Designing a minibinder for a Holdemania glyoxalase-family protein

How does a small protein grip a surface where alanines, with only a methyl group to offer, lie among larger greasy side chains and charged ones? Covering the nonpolar parts is favorable, but any polar group buried along the way loses its water and needs a new partner. This is the problem posed by a site on a glyoxalase/fosfomycin resistance/dioxygenase domain-containing protein from Holdemania.

The target sequence: MQSMVVFYQCRSLAATDAFYIQQLGLKLWHIQNGCHIYDSGYGYLGFVETDHFELPAYSCISFNCENCAEVDRLYETFKGTEGVRAPQRHPQFAVYSFFIQDPDGYTVEFQKILEEGEQ

The starting minibinder, 87 residues long: GTIRVDLKDIVKDPDKLSEDQIEKIAEKVKKELKKDIKDVELVSASFANYDINGKKKNYLSLVYLVNGEELLVAIVDLDDLYKVTVN

The binder lays its strands across a target helix carrying A14, A15, D17, A18, I21 and Q22, and reaches L28 and I31 on a target strand. Each mutant is made from the best design so far and compared with it. All structures and effects on binding here are computed predictions, not laboratory measurements.

The first mutant combines D51E and V63T. The binder's D51, on strand 2, has no steady partner, while V63, on strand 3, rests against target L28. The result is a predicted loss. No reliable bound arrangement emerges, so contacts cannot tell us which substitution is responsible, and the starting design stays.

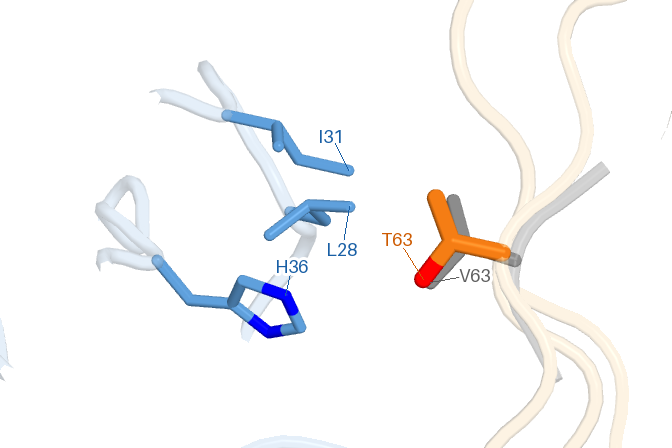
V63T beside target L28, I31 and H36, with the old side chain in gray, the new one in orange and target residues in blue. Each close-up shows one of several predicted models, with close polar atoms joined by dashes; a bond that most other predictions lack is treated as absent in the text.

Next come S46T, Y50I and N53F. On strand 2, S46 hydrogen bonds to the backbone of target A14, and Y50 lies against target A15 and P103; the loop residue N53 touches target E82. Together they give a predicted loss and are dropped. The binder's placement is uncertain, leaving the cause open.

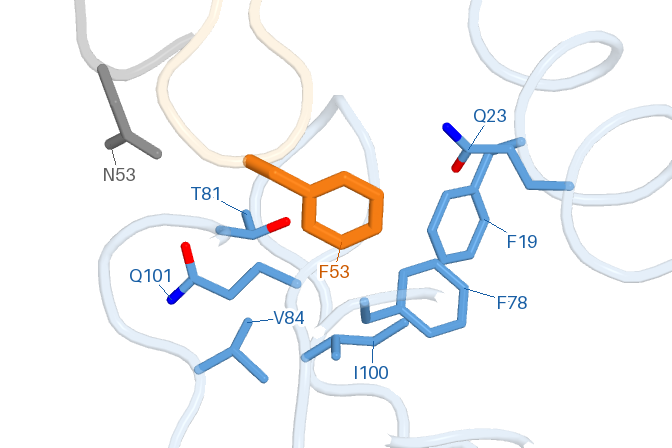
N53F, overlaid on the earlier design's pose, with target residues including F78, T81 and Q101.

S44E, S46L and Y50I all fall on strand 2. S44 only grazes target H36, S46 has its bond to the target's A14 backbone, and Y50 covers target A15 and P103. This mutant brings a predicted gain and becomes the best design so far. E44 now lies against target H36 and hydrogen bonds to it, L46 meets target L13 and A14, and I50 keeps target A15. The binder's N87 also bonds to the backbone of target G25. Glutamate's longer reach and leucine's nonpolar surface plausibly outweigh the lost serine bond, though the credit cannot be divided.

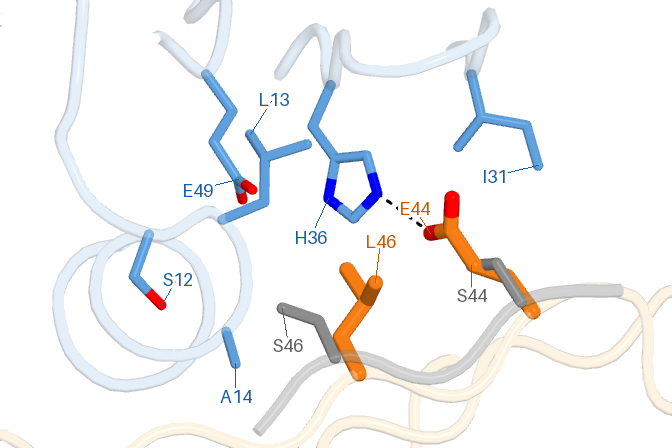
S46L and S44E with target residues including L13, A14 and H36.

I50M and V63E alter the binder residues that touch target A15 and L28, respectively. A large predicted loss follows, with no dependable bound structure, and neither is kept. Pressing a charged carboxylate against leucine is a likely cost, although the more flexible methionine may contribute.

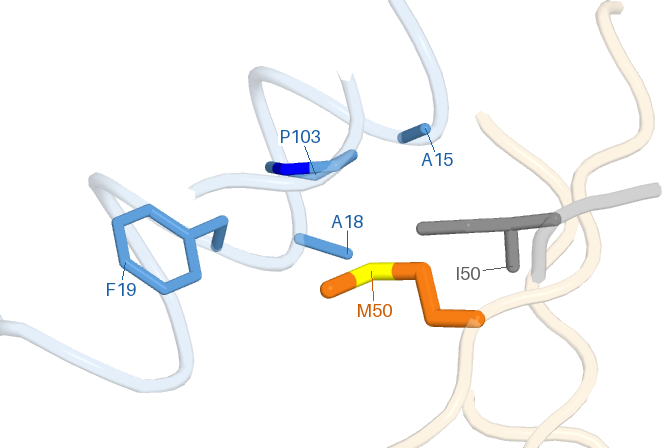
I50M with target A15, A18, F19 and P103.

L46V, made alone, shortens the binder side chain that sits against target L13 and A14. It produces a predicted loss, so leucine stays. Valine still touches both residues, and the contacts do not explain the difference. Perhaps its shape fits the same neighbors less comfortably.

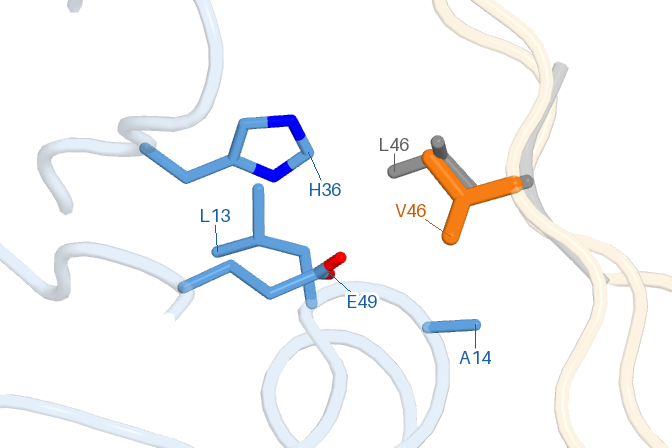
L46V with target L13, A14, H36 and E49.

Another mutant pairs S61F with E70D. On strand 3, S61 touches target A14 and hydrogen bonds to target D17; E70, on strand 4, has no lasting contact. Predicted binding is about unchanged, and the pair is not adopted. F61 gives up the hydrogen bond but spreads over target D17, A18 and Q22, while D70 stays unengaged. Elsewhere, the binder's N53 gains a bond to target T81 and its T85 loses one to target Q22. The new contacts may roughly repay the lost ones.

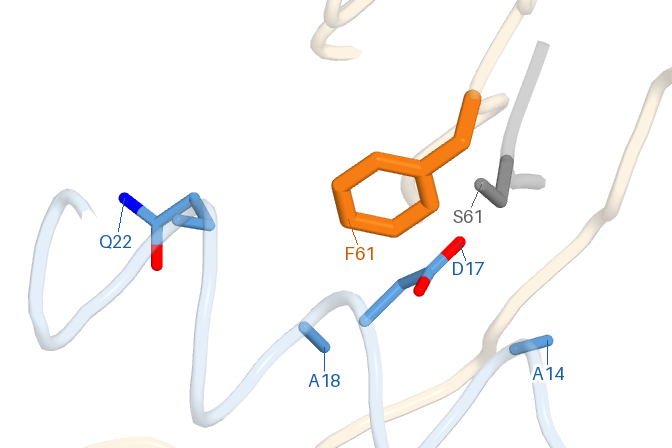
S61F with target A14, D17, A18 and Q22.

E44G, L71M and V73E are tried together. E44 holds the bond to target H36, while on strand 4, L71 touches target L28, H30 and I31, and V73 touches target I21 and L28. The predicted loss is large, and all three are discarded. The binder cannot be placed with confidence. Removing a hydrogen bond and putting a charge beside two greasy target residues could both hurt, and a cost from methionine cannot be excluded.

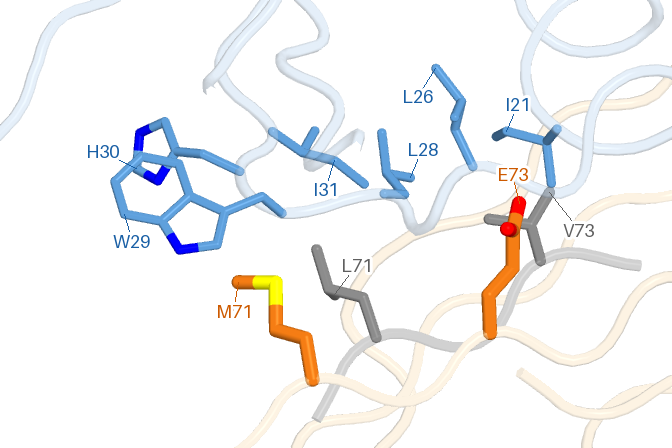
L71M and V73E with target residues including I21, L28, H30 and I31.

A48G removes a strand 2 methyl group facing target A14, and N53Y enlarges a loop residue that currently touches target T81. The outcome is a predicted gain, and both carry forward. Y53 lies against target T81 and E82 and hydrogen bonds to the E82 backbone. G48 only skims target S12 and A14, and the binder's Y59 picks up contact with A14 as its L46 loses it. Tyrosine may anchor the loop while glycine makes room for the target helix, but this mutant does not separate the two effects.

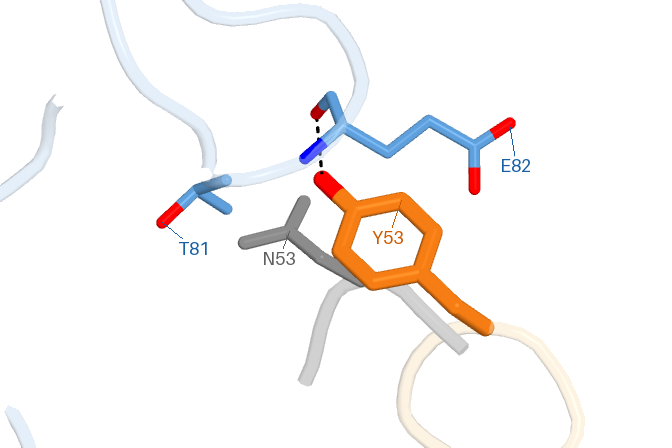
N53Y with target T81 and E82.

I50F puts an aromatic ring where the binder's isoleucine meets target R11, A15 and P103. The prediction is essentially level, so isoleucine remains. Phenylalanine keeps A15 and P103 but not R11, suggesting that extra bulk buys nothing at this spot.

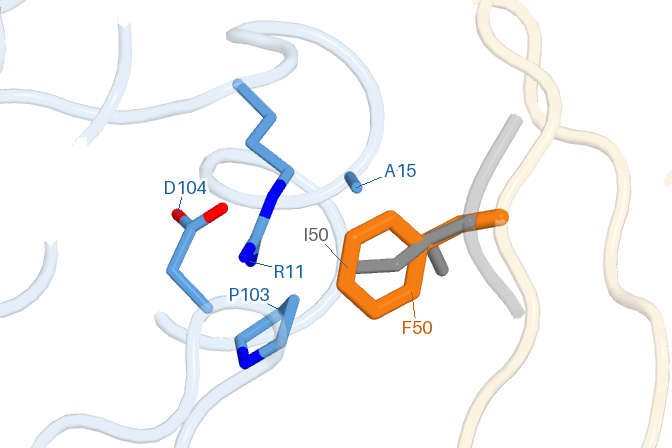
I50F with target R11, A15, P103 and D104.

D51E now appears alongside T85S. D51 still lacks a steady partner, and T85, on strand 5, both touches and hydrogen bonds to target Q22. The pair yields a predicted gain and joins the best design so far. E51 just brushes target R11, and S85 stays against Q22 without the hydrogen bond. The binder's N87 also loses a bond to the backbone of target L26. These contacts hardly explain a gain, though the longer acid might feel more of the arginine's positive charge.

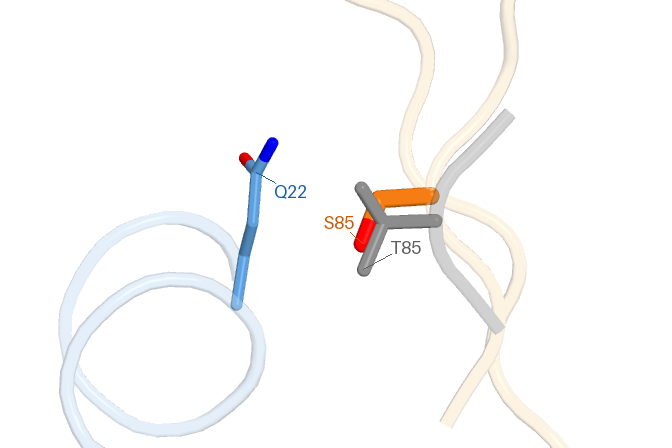
T85S with target Q22.

E27D changes a residue on the binder's first helix with no steady target contact, while Y53F strips the hydroxyl from the tyrosine that bonds to the target's E82 backbone. There is little predicted change, and neither is retained. D27 remains unengaged, and F53 rests on target T81 and E82 without the bond. The ring may therefore matter more here than its hydroxyl.

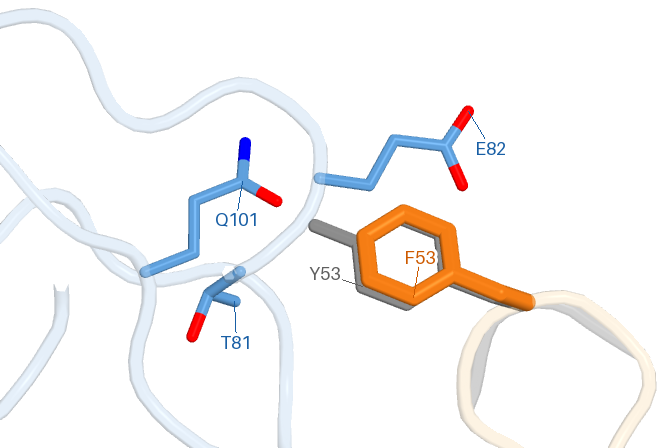
Y53F with target T81, E82 and Q101.

L46T swaps the binder leucine, now touching only target L13, for a smaller, partly polar residue. Predicted binding holds about steady, and leucine is kept. T46 makes only glancing contact with target L13, A14 and E49. Since similarly sized valine brings a loss in an earlier background, size alone cannot be the rule. Threonine's hydroxyl may suit the nearby glutamate, or the intervening substitutions may have made this position less important.

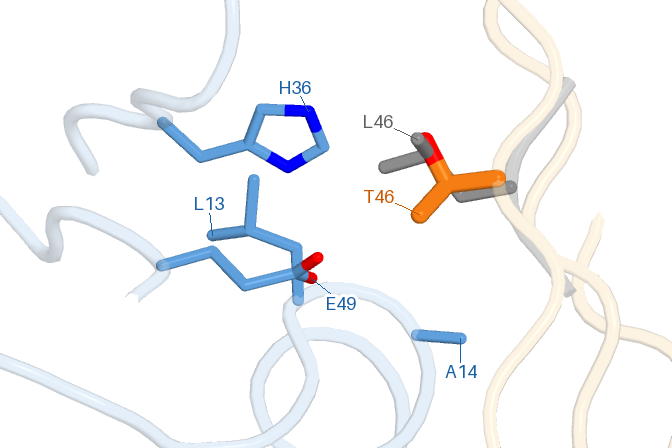
L46T with target L13, A14, H36 and E49.

In the next mutant, D20E changes a binder helix residue with no regular partner, and G48A restores the methyl where glycine skims target S12 and A14. This gives a predicted loss and is set aside. E20 makes no steady contact, A48 only grazes target S12, A14 and A15, and the binder loses the contacts of I50 with target R11 and P103 and of E44 with target I31. The methyl may nudge strand 2 away from the target, although D20E cannot be ruled out.

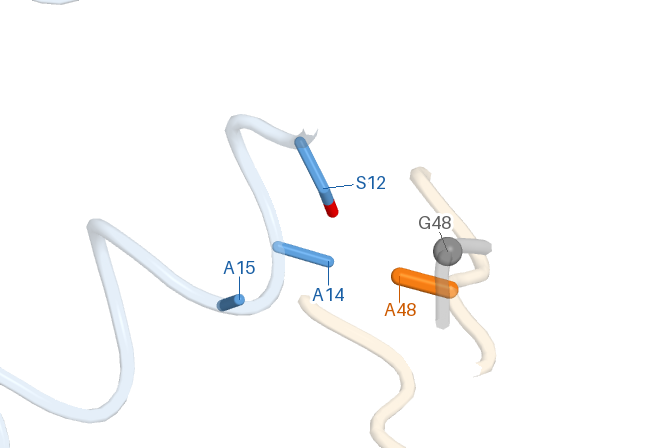
G48A with target S12, A14 and A15.

I50L, S61T and S85A span three binder strands. I50 touches target R11, A15, P103 and D104, S61 meets target A14 and D17, and S85 rests on target Q22. The mutant suffers a large predicted loss and goes no further. Locally, little changes: L50 loses D104, T61 loses A14 but still bonds to D17, and A85 keeps Q22. Farther off, the binder's I52 gains target P103, while its Y53 loses both its packing and its bond with target E82. Small changes in shape may add up to dislodge that loop.

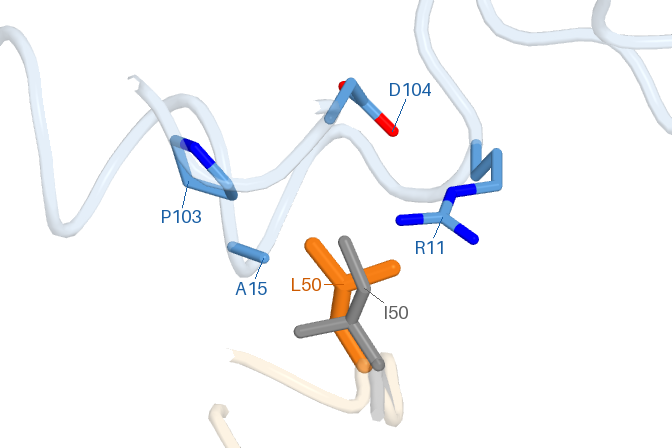
I50L with target R11, A15, P103 and D104.

V63T, this time alone, replaces a methyl with a hydroxyl on the binder residue facing target L28. The result is a predicted gain, making this the best design so far. T63 still rests on L28. Elsewhere, the binder's E51 backbone bonds to target R11, I52 reaches target P103 and L46 regains target A14, while E44 lets go of target I31. Threonine has nearly valine's shape, so the benefit may come from a subtle reseating of the sheet. The design now holds both D51E and V63T, the pair that gives a predicted loss in the starting sequence: a substitution's effect depends on its surroundings.

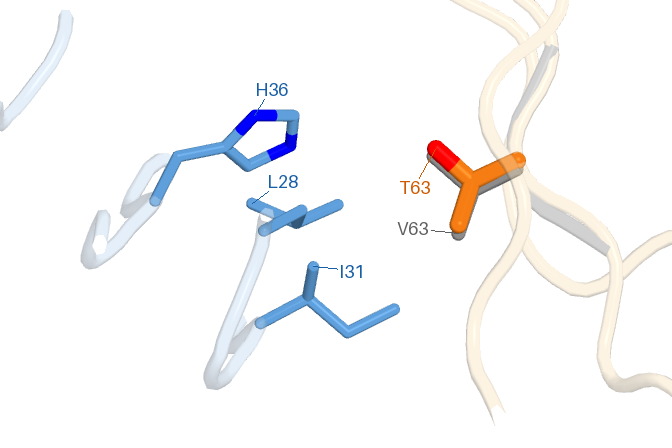
V63T with target L28, I31 and H36.

L46K and T63S change the binder leucine against target L13 and A14 and the threonine against target L28. They bring a predicted loss and are not kept. K46 retains both neighbors and adds a salt bridge to target E49, but S63 scarcely reaches target L28, I31 and H36. The binder's E51 loses its backbone bond to target R11, although its E44 and L71 gain contact with target I31. An added salt bridge is no guarantee, perhaps because lysine is costly to pull from water or because serine leaves L28 poorly covered.

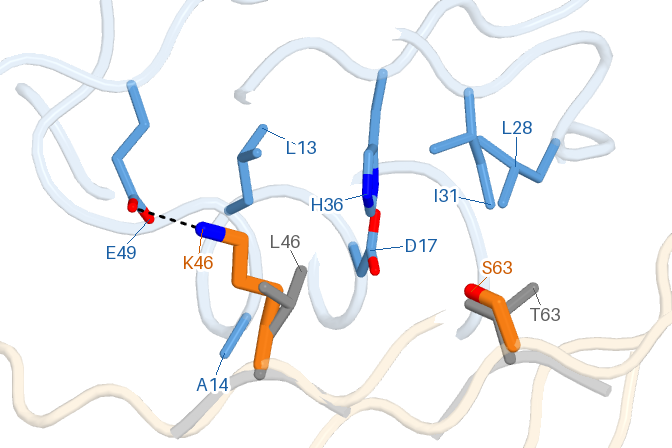
L46K and T63S with target residues including L13, A14, L28 and E49.

The best design overall carries S44E, S46L, A48G, Y50I, D51E, N53Y, V63T and T85S. It shows a large predicted gain over the start, and its interface is modelled with confidence.

Its sequence: GTIRVDLKDIVKDPDKLSEDQIEKIAEKVKKELKKDIKDVELVEALFGNIEIYGKKKNYLSLTYLVNGEELLVAIVDLDDLYKVSVN

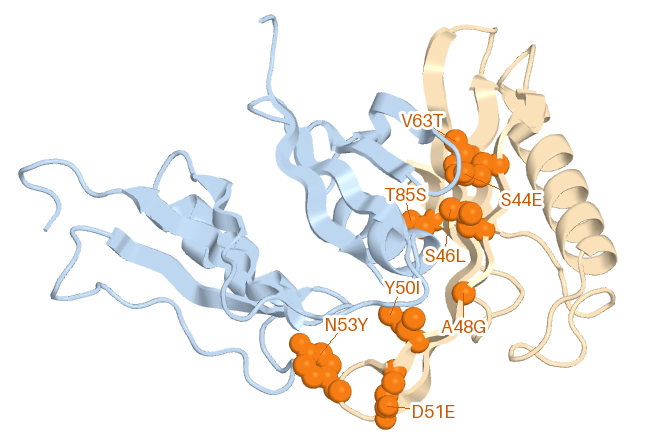
The whole final complex, with the target in pale blue, the binder in pale orange and side chains that differ from the start as orange spheres.

The predictions favor a binder sheet that covers the target's helix and L28 with mostly nonpolar side chains. Binder Y59 and I75 lie along the helix, V73 spans target I21 and L28, and L71 and T63 also meet L28. Of these, position 63 does best with threonine in the finished background. On strand 2, the favored pattern is leucine at 46 against target L13 and A14, with threonine tolerated, glycine at 48, and isoleucine or phenylalanine at 50 over target A15 and P103.

Around that core, the predictions favor polar groups with partners in reach: binder E44 for target H36, S61 for target D17, and E51 near target R11. An aromatic ring at binder position 53 suits the target's T81 and E82 loop, though that contact is not a steady one in the final model. The things to avoid, each seen only in combined mutants, are acids at binder positions 63 and 73 facing the target's greasy patch, shrinking 44 to glycine or 63 to serine, and refilling 48. Even conservative substitutions deserve caution when several land on the interface at once.